Researcher: The target is adapter protein MecA 1/2 from Bacillales: MRLERLTVNKIKIFLTSDDLLDRGLSKDDIWKDSIKWHQLFHDMLEEASEEFDVEIQGSVAVEIFSLQAQGMIMIITVDEYIDEDEDEILFDGFVEMQVRVEGRENLLYQFECIEDIIDLSHRLFTLQIYGGSLFSYNHHYYLLMNNIEPSVVESIAAFLSEYGNPSILSTHVLAEYGNLIIENKAVETIKKYFK

The starting minibinder is: GEEEAVRMVRAAVREDAEDGAKAELIARYRFNYGDEEFFHVLGDIMKYMFQLSEGWISHEEFADRMSDFVRRVFRIRERKRQ

Predicted starting complex, target first:
Amino acid sequence: MRLERLTVNKIKIFLTSDDLLDRGLSKDDIWKDSIKWHQLFHDMLEEASEEFDVEIQGSVAVEIFSLQAQGMIMIITVDEYIDEDEDEILFDGFVEMQVRVEGRENLLYQFECIEDIIDLSHRLFTLQIYGGSLFSYNHHYYLLMNNIEPSVVESIAAFLSEYGNPSILSTHVLAEYGNLIIENKAVETIKKYFK
Amino acid sequence: GEEEAVRMVRAAVREDAEDGAKAELIARYRFNYGDEEFFHVLGDIMKYMFQLSEGWISHEEFADRMSDFVRRVFRIRERKRQ
Repeated sequence: MRLERLTVNKIKIFLTSDDLLDRGLSKDDIWKDSIKWHQLFHDMLEEASEEFDVEIQGSVAVEIFSLQAQGMIMIITVDEYIDEDEDEILFDGFVEMQVRVEGRENLLYQFECIEDIIDLSHRLFTLQIYGGSLFSYNHHYYLLMNNIEPSVVESIAAFLSEYGNPSILSTHVLAEYGNLIIENKAVETIKKYFK
Repeated sequence: GEEEAVRMVRAAVREDAEDGAKAELIARYRFNYGDEEFFHVLGDIMKYMFQLSEGWISHEEFADRMSDFVRRVFRIRERKRQ
């Protein structure tokens, strides 16, 4: 299980089936005993709260993302103790389910520094992997690799994971609030101008 | 409304099943954490998403569970508006 504090009130939890097994939760336990599952879920939230000294209480927003072969990401946003008015109610009960069905795949990765993206871009260029769009948002860099053939998506994800972390940030958020630095030719552009 | 939300969720699960190769299922929920009913519902949804991703339940069973979740969310909202 990987924990990351995104902001003062936002926590990311990356969870895989292997993480469940490492915590002693078998397939049979999940089928037979919802009490064990709820205890694990509570322990996960408590562990995240203690790790980052963030009290998970009051109004929260939870976003759950399935990354198929990569695992599952849960993002918990704890609203500050602001006015107790109806704004919290407006976020309450919202349900959104969506499925992207593509013959090609997208990968979005977050990076702490530009140097990691430069090193990654040189390696990708050598492997004849081109394209991508580079954004900056909220003190991080984001590389979006889109339109990836399914047969190579795991290989490309493995290379990206050596330098950054998978992200489920909305491309709509990136387009509206982020800074697009390079569109559609990030790997080759970076390779050209940085070394 | 509730019935439209249930239809949308079932359609999303059906499209995931019909893709056969690659699908990204995204669920977004906004609740008060201190609500015990919300906590149990959220935990159950995570459980079912894991079970589906591992192939332990069918897409039809997952759609039934998600439909139940949507109805519970609407009941929670209705109580709080009173």

Modeller: Every structure and binding outcome here is predicted rather than measured.

Researcher: Is a candidate with I26→T and Y29→R a stronger binder than the start?

Modeller: No, it is predicted to be weaker, with no reliable placement on the target. Both positions lie in the binder's strand, which pairs with two target strands. I26 rests against target F65 and Q98, and Y29 against target V95. Polar replacements probably suit these contacts poorly, though either swap could be responsible.

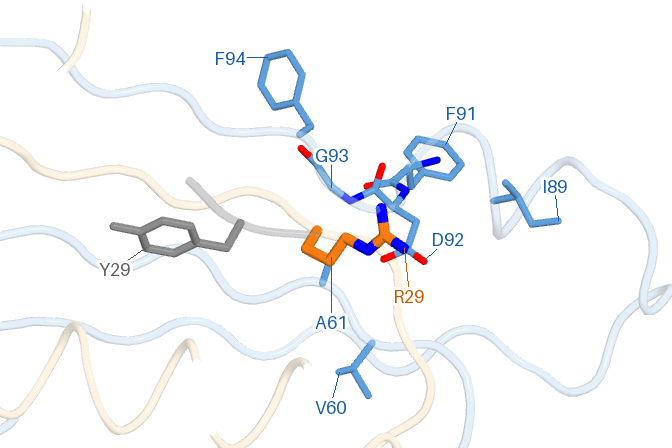
Y29→R overlaid on the parent's pose near target V60, A61 and F94, with the old side chain gray, the new one orange and target residues blue. Throughout, dashed lines are the polar contacts of just the one model drawn; the description keeps to bonds found in a majority of the models.

Researcher: Does F62→D help or hurt?

Modeller: It hurts predicted binding and leaves the pose uncertain. F62, in the binder's third helix, only grazes target M97, so lost contact explains little. Replacing an aromatic ring with a charge may instead disturb the binder's own packing.

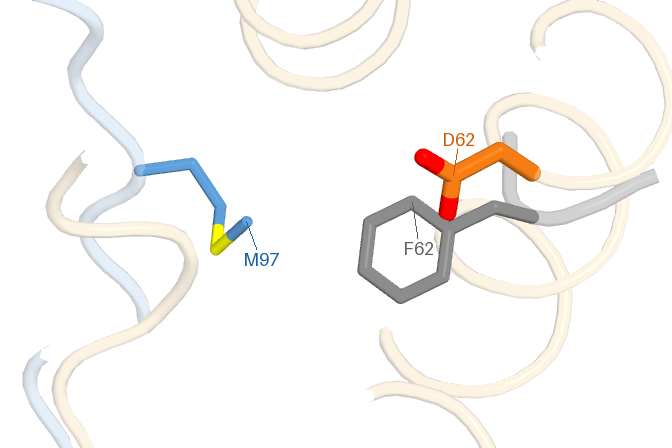
F62→D overlaid on the parent's pose beside target M97.

Researcher: Do A12→I and R30→L leave binding intact?

Modeller: No, they impair modelled binding, and no clear pose emerges. A12 in the binder's first helix sits against target M97, where isoleucine could be too bulky. Binder R30 lies along target A61 and F91 and shares a backbone hydrogen bond with G93. This candidate cannot separate the two effects.

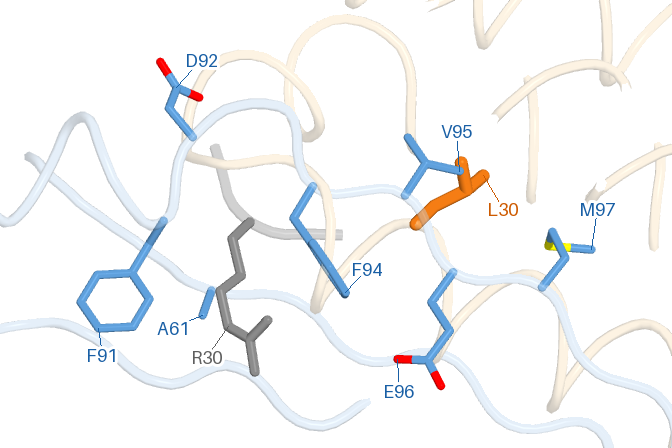
R30→L overlaid on the parent's pose near target A61, F91 and D92.

Researcher: Should I expect N32→Y, Y33→I and K47→D to boost binding?

Modeller: No, expect a decline, with no dependable pose. Binder N32 makes little contact, but Y33, in the loop after the strand, nestles among target L45, I56, Q57 and V60. K47 in the second helix meets target I30 and W37. Losing either the ring or the lysine could plausibly be costly.

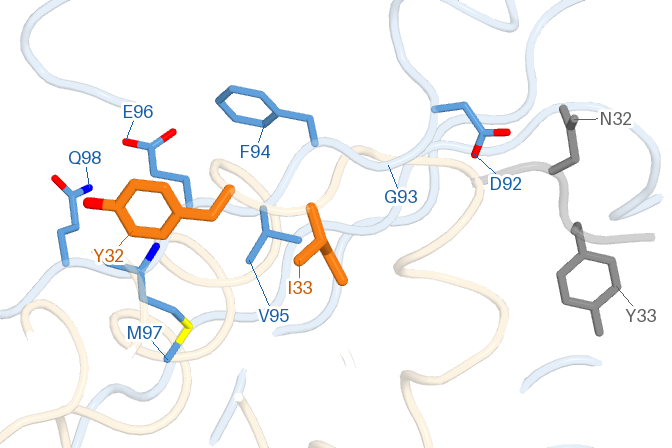
Y33→I and N32→Y overlaid on the parent's pose, with target D92 through Q98.

Researcher: Does K47→E alone retain less affinity than the parent sequence?

Modeller: Yes, it is predicted to retain less, and its placement is unresolved. Lysine's long hydrocarbon stem and positive tip probably suit target I30 and the W37 ring better than a shorter acidic side chain does. That also fits the aspartate candidate.

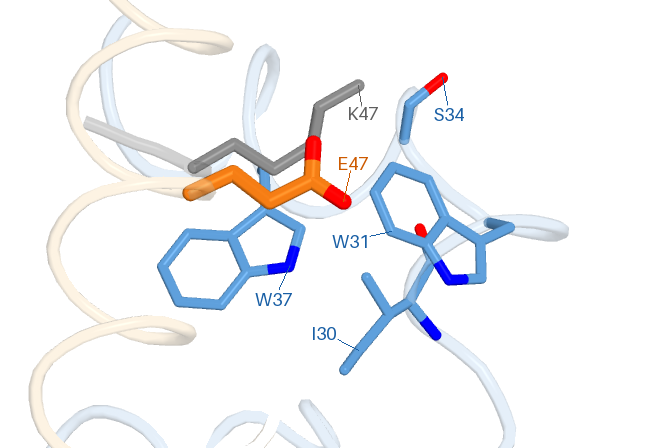
K47→E with target I30, W31, S34 and W37.

Researcher: Is the candidate with I26→N, F50→I and W56→E a stronger binder?

Modeller: No, it is computed to be weaker and has no convincing pose. Besides I26, it changes two aromatic binder residues: F50, which meets target T16, L20, W37 and M72, and W56, which meets target K27, I30 and W31. Losing so much hydrophobic surface is a likely cause, but no single swap is isolated.

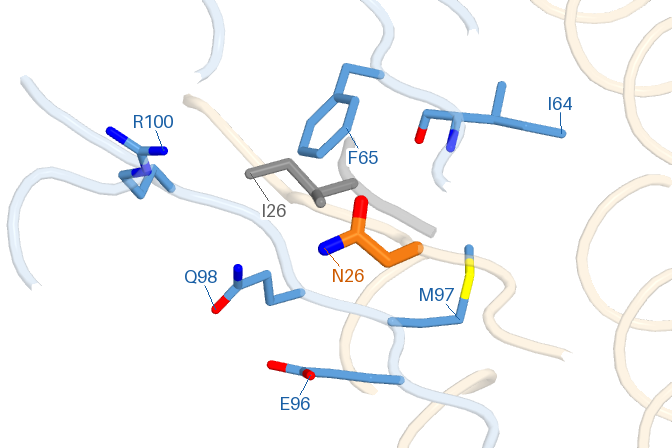
I26→N overlaid on the parent's pose near target F65, Q98 and R100.

Researcher: Does R30→L by itself help or hurt?

Modeller: It hurts in the prediction, again without a settled pose, so the earlier decline need not involve A12→I. Arginine may lie along target A61 and F91 while keeping its charge in water, something the shorter, branched leucine cannot copy.

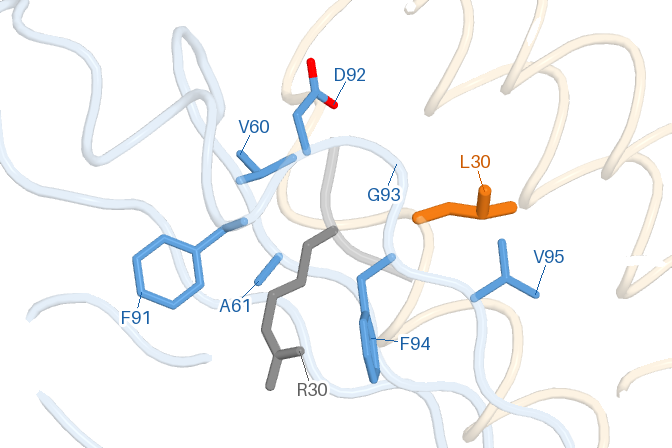
R30→L overlaid on the parent's pose near target A61, F91 and G93.

Researcher: Do I26→P, K47→Q and W56→E leave binding intact?

Modeller: No, predicted binding suffers and the arrangement is unclear. Binder I26 pairs through its backbone with target Q98, and proline lacks the amide hydrogen used in strand pairing. The other swaps alter both side chains that meet target I30, so several causes are possible.

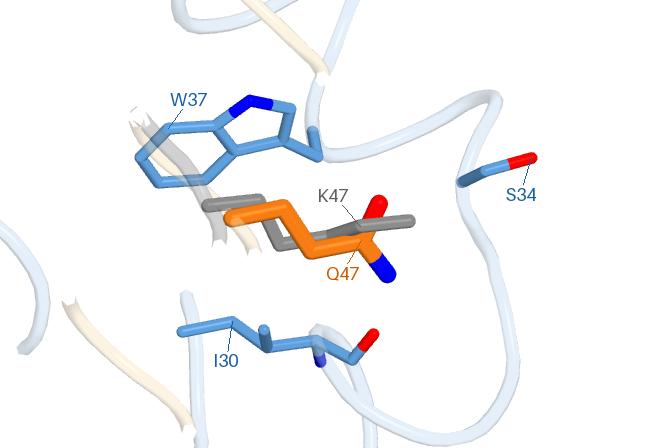
K47→Q overlaid on the parent's pose near target I30, S34 and W37.

Researcher: Should I expect A27→K to boost binding?

Modeller: No, expect it to fall, with no trustworthy pose. Binder A27 makes a backbone hydrogen bond to target I64 and touches M97. A long, charged side chain probably cannot fit where that methyl group sits.

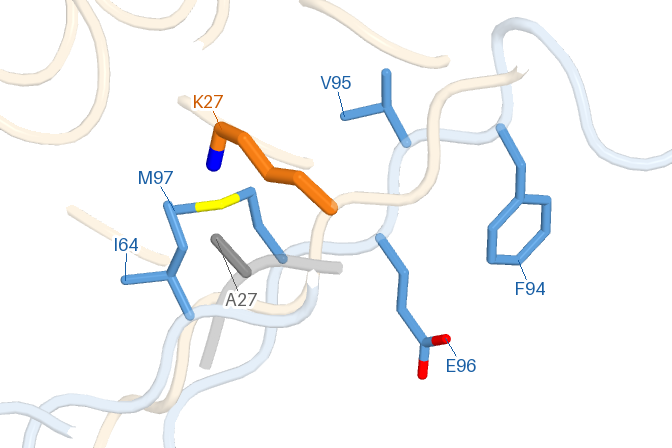
A27→K overlaid on the parent's pose near target I64, V95 and M97.

Researcher: Does the D19→L candidate retain less affinity?

Modeller: No, it is predicted to hold far more, and it becomes the parent sequence. D19 in the binder's first helix rests on target V101, whereas leucine only brushes V99 and V101. Elsewhere, binder E15 replaces D16 against target V99, I26 shifts its packing from target Q98 to R100, and F38 reaches target G93. Removing a charge beside two valines may help, but the contacts do not explain so large a gain.

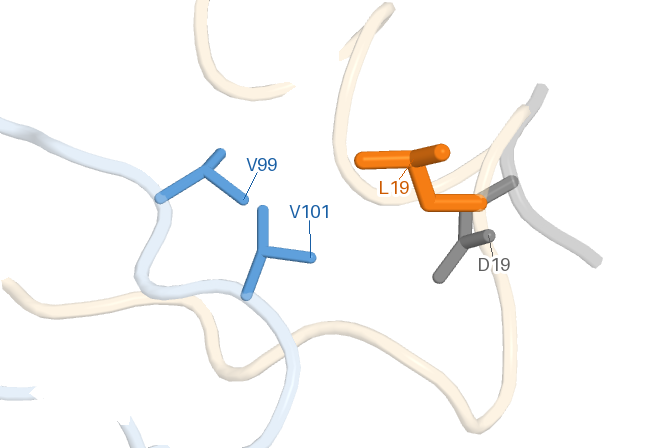
D19→L near target V99 and V101, with the old binder overlaid on the new pose.

Researcher: Is the I26→V candidate stronger than this new parent sequence?

Modeller: No, it is predicted to be equivalent and is not kept. Valine preserves the packing against target F65 and R100 and the backbone bond to Q98. A slightly smaller hydrophobic residue that also favors strands seems sufficient.

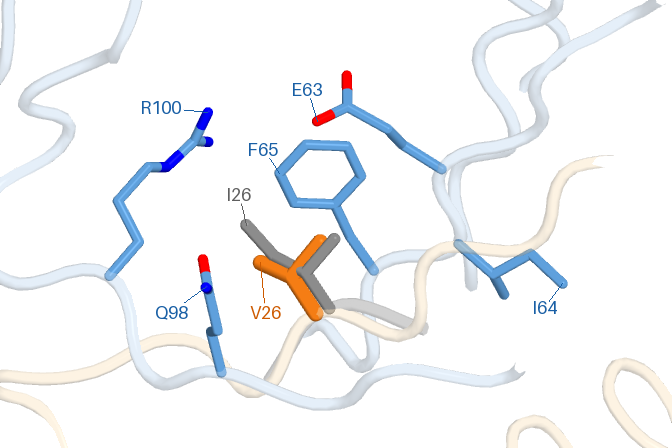
I26→V with target F65, Q98 and R100.

Researcher: Do A12→I, I26→P and R77→Y help or hurt?

Modeller: They hurt predicted binding badly, leaving no credible pose. R77 in the binder's third helix donates hydrogen bonds to the backbone of target L90 and D92, which tyrosine may not reproduce. Proline again threatens strand pairing, and isoleucine may crowd target M97. Their separate costs are unknown.

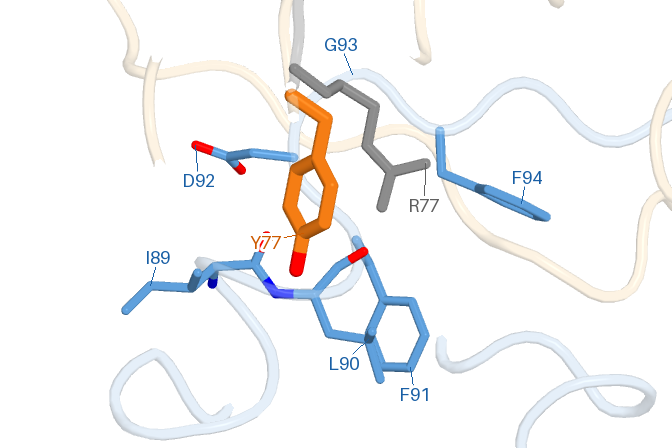
R77→Y overlaid on the parent's pose near target L90, F91 and D92.

Researcher: Do M8→R and G43→A leave binding intact?

Modeller: Yes, and they improve it in the prediction, so both join the parent sequence. Binder position 8 touches target H172 either way. In the second helix, G43 hardly reaches the target, while alanine packs against target H38 and F41 and makes a backbone hydrogen bond to W37. Its methyl may fill a gap and steady the helix, though neither swap appears alone.

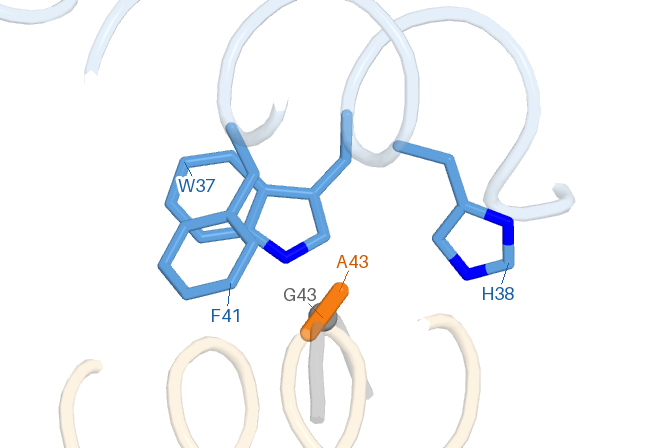
G43→A with target W37, H38 and F41.

Researcher: Should I expect L42→A to boost binding?

Modeller: No, expect no change, and the parent sequence stays. Alanine keeps the contact with target F41 but loses V62, while binder L25 gains a backbone bond to target S66. Leucine's extra bulk appears dispensable here.

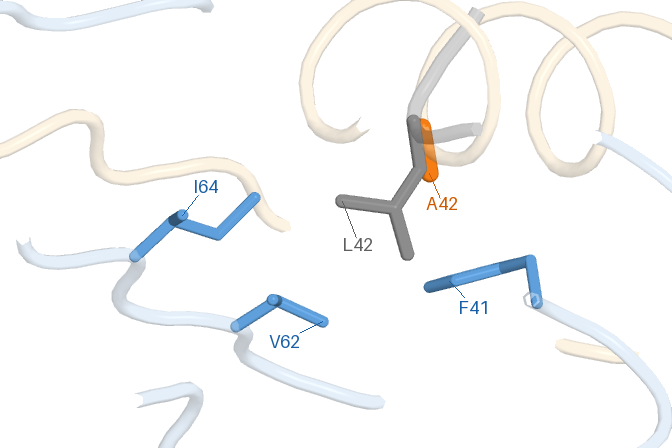
L42→A with target F41, V62 and I64.

Researcher: Does a candidate with N32→Y, F50→H and R77→L retain less affinity?

Modeller: Yes, far less, as modelled. Binder position 32 loses its backbone hydrogen bond to target D92, and L77 settles against target F91. Histidine at 50 keeps target L20 and meets W37 but gives up M72. A polar ring probably suits that hydrophobic pocket poorly, although the other swaps may share the blame.

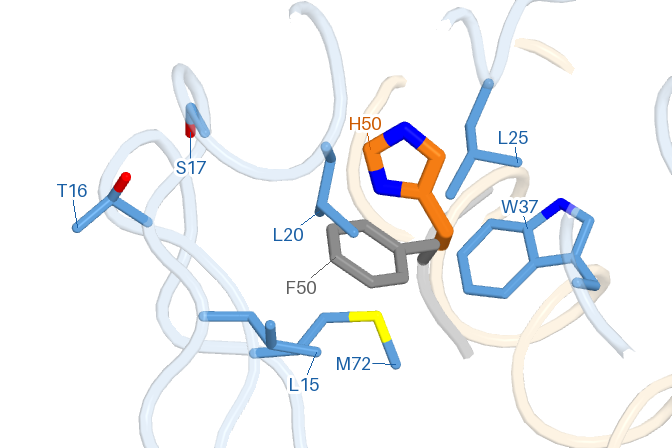
F50→H with target L15, L20, W37 and M72.

Researcher: Is the candidate with E24→V, L42→A and F69→V a stronger binder?

Modeller: Yes, it is predicted to be stronger, and all three swaps carry forward. Binder position 24 trades a salt bridge with target R100 for packing against F65, keeping its backbone bond to R100. Valine plausibly suits both the strand and that ring. L42→A is neutral alone, and binder position 69 has no consistent target contact before or after, but either could contribute through the fold.

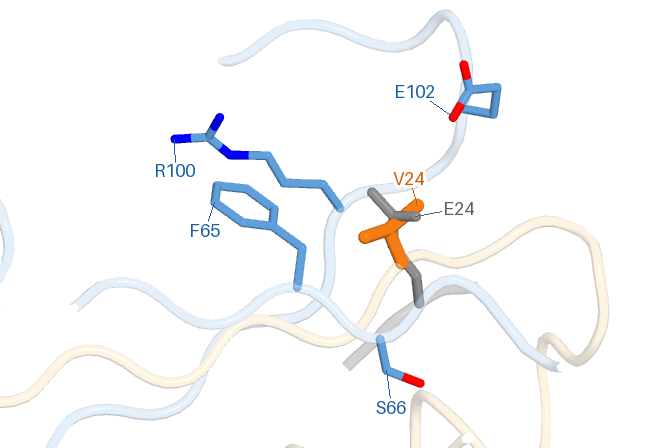
E24→V with target F65, S66, R100 and E102.

Researcher: Do F38→Y and F62→Y help or hurt?

Modeller: Neither, according to the prediction, so they are left out. Binder Y38 keeps target G93 and adds D92, while Y62 stays against target M97. Both rings seem to tolerate a hydroxyl, which suggests that the ring is what aspartate lacks at 62.

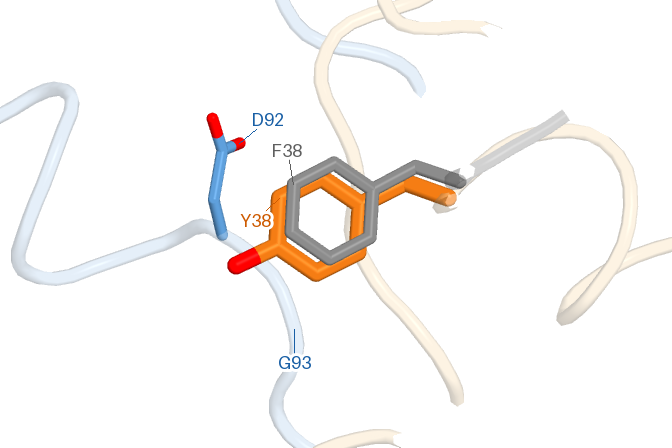
F38→Y with target D92 and G93.

Researcher: Do D16→E, M46→V and V73→E leave binding intact?

Modeller: Yes, predicted binding is essentially untouched, and the parent sequence stands. Binder E16 reaches target V99, and position 73 stays against target G93. Valine at 46 keeps target F41 and M74 while exchanging L40 and M44 for W37, I64 and M72. That patch may accept different hydrophobic shapes, or the swaps may offset one another.

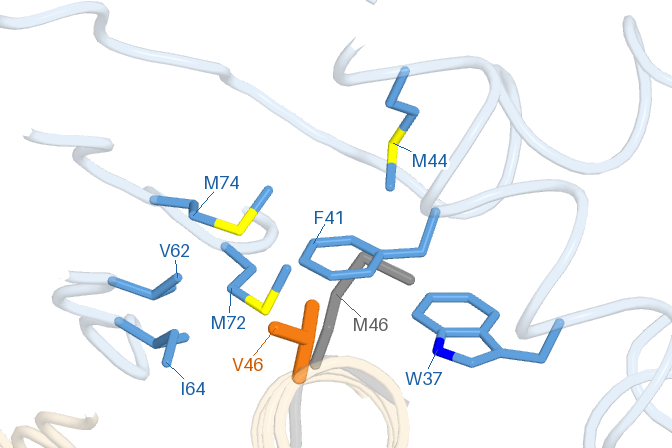
M46→V with target W37, F41, M44, I64, M72 and M74.

Researcher: Which design ranks highest overall?

Modeller: The one carrying M8→R, D19→L, E24→V, L42→A, G43→A and F69→V. It has a confidently modelled interface and is predicted to bind far better than the start: GEEEAVRRVRAAVREDAELGAKAVLIARYRFNYGDEEFFHVAADIMKYMFQLSEGWISHEEFADRMSDVVRRVFRIRERKRQ

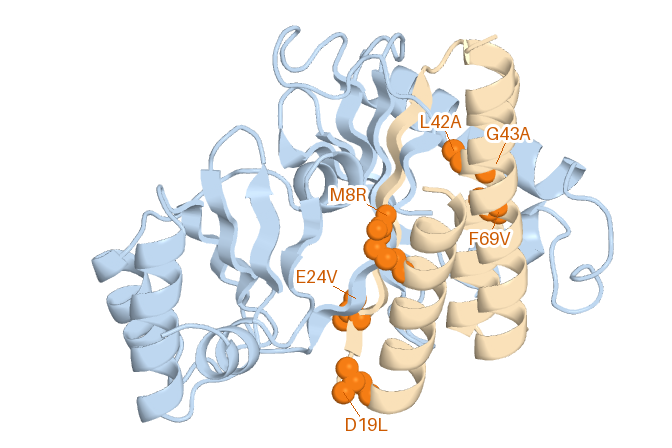
The final complex, with the target pale blue, the binder pale orange and side chains that differ from the start as orange spheres.

Researcher: What does this target want from a binder?

Modeller: The predictions favor a strand and adjoining loop, binder positions 24 to 33, paired with target G58 to S66 on one side and G93 to R100 on the other. They favor isoleucine or valine at 26 against target F65, a small residue at 27 and arginine at 30. Binder Y29 and Y33 also look worth keeping, though neither changes alone.

The binder's second helix and following loop cover the hydrophobic surface around target L20, I30, W37 and F41. The favored designs have a hydrophobic residue at 46, lysine at 47, and the aromatic F50 and W56. In the first helix, leucine in place of aspartate at 19 gives the clearest predicted gain, while V24 and A43 have support only in combinations.

The predictions argue against lysine at 27, leucine at 30 and acidic residues at 47 or 62. Less directly, they discourage proline in the strand and polar replacements at 26, 50 and 56.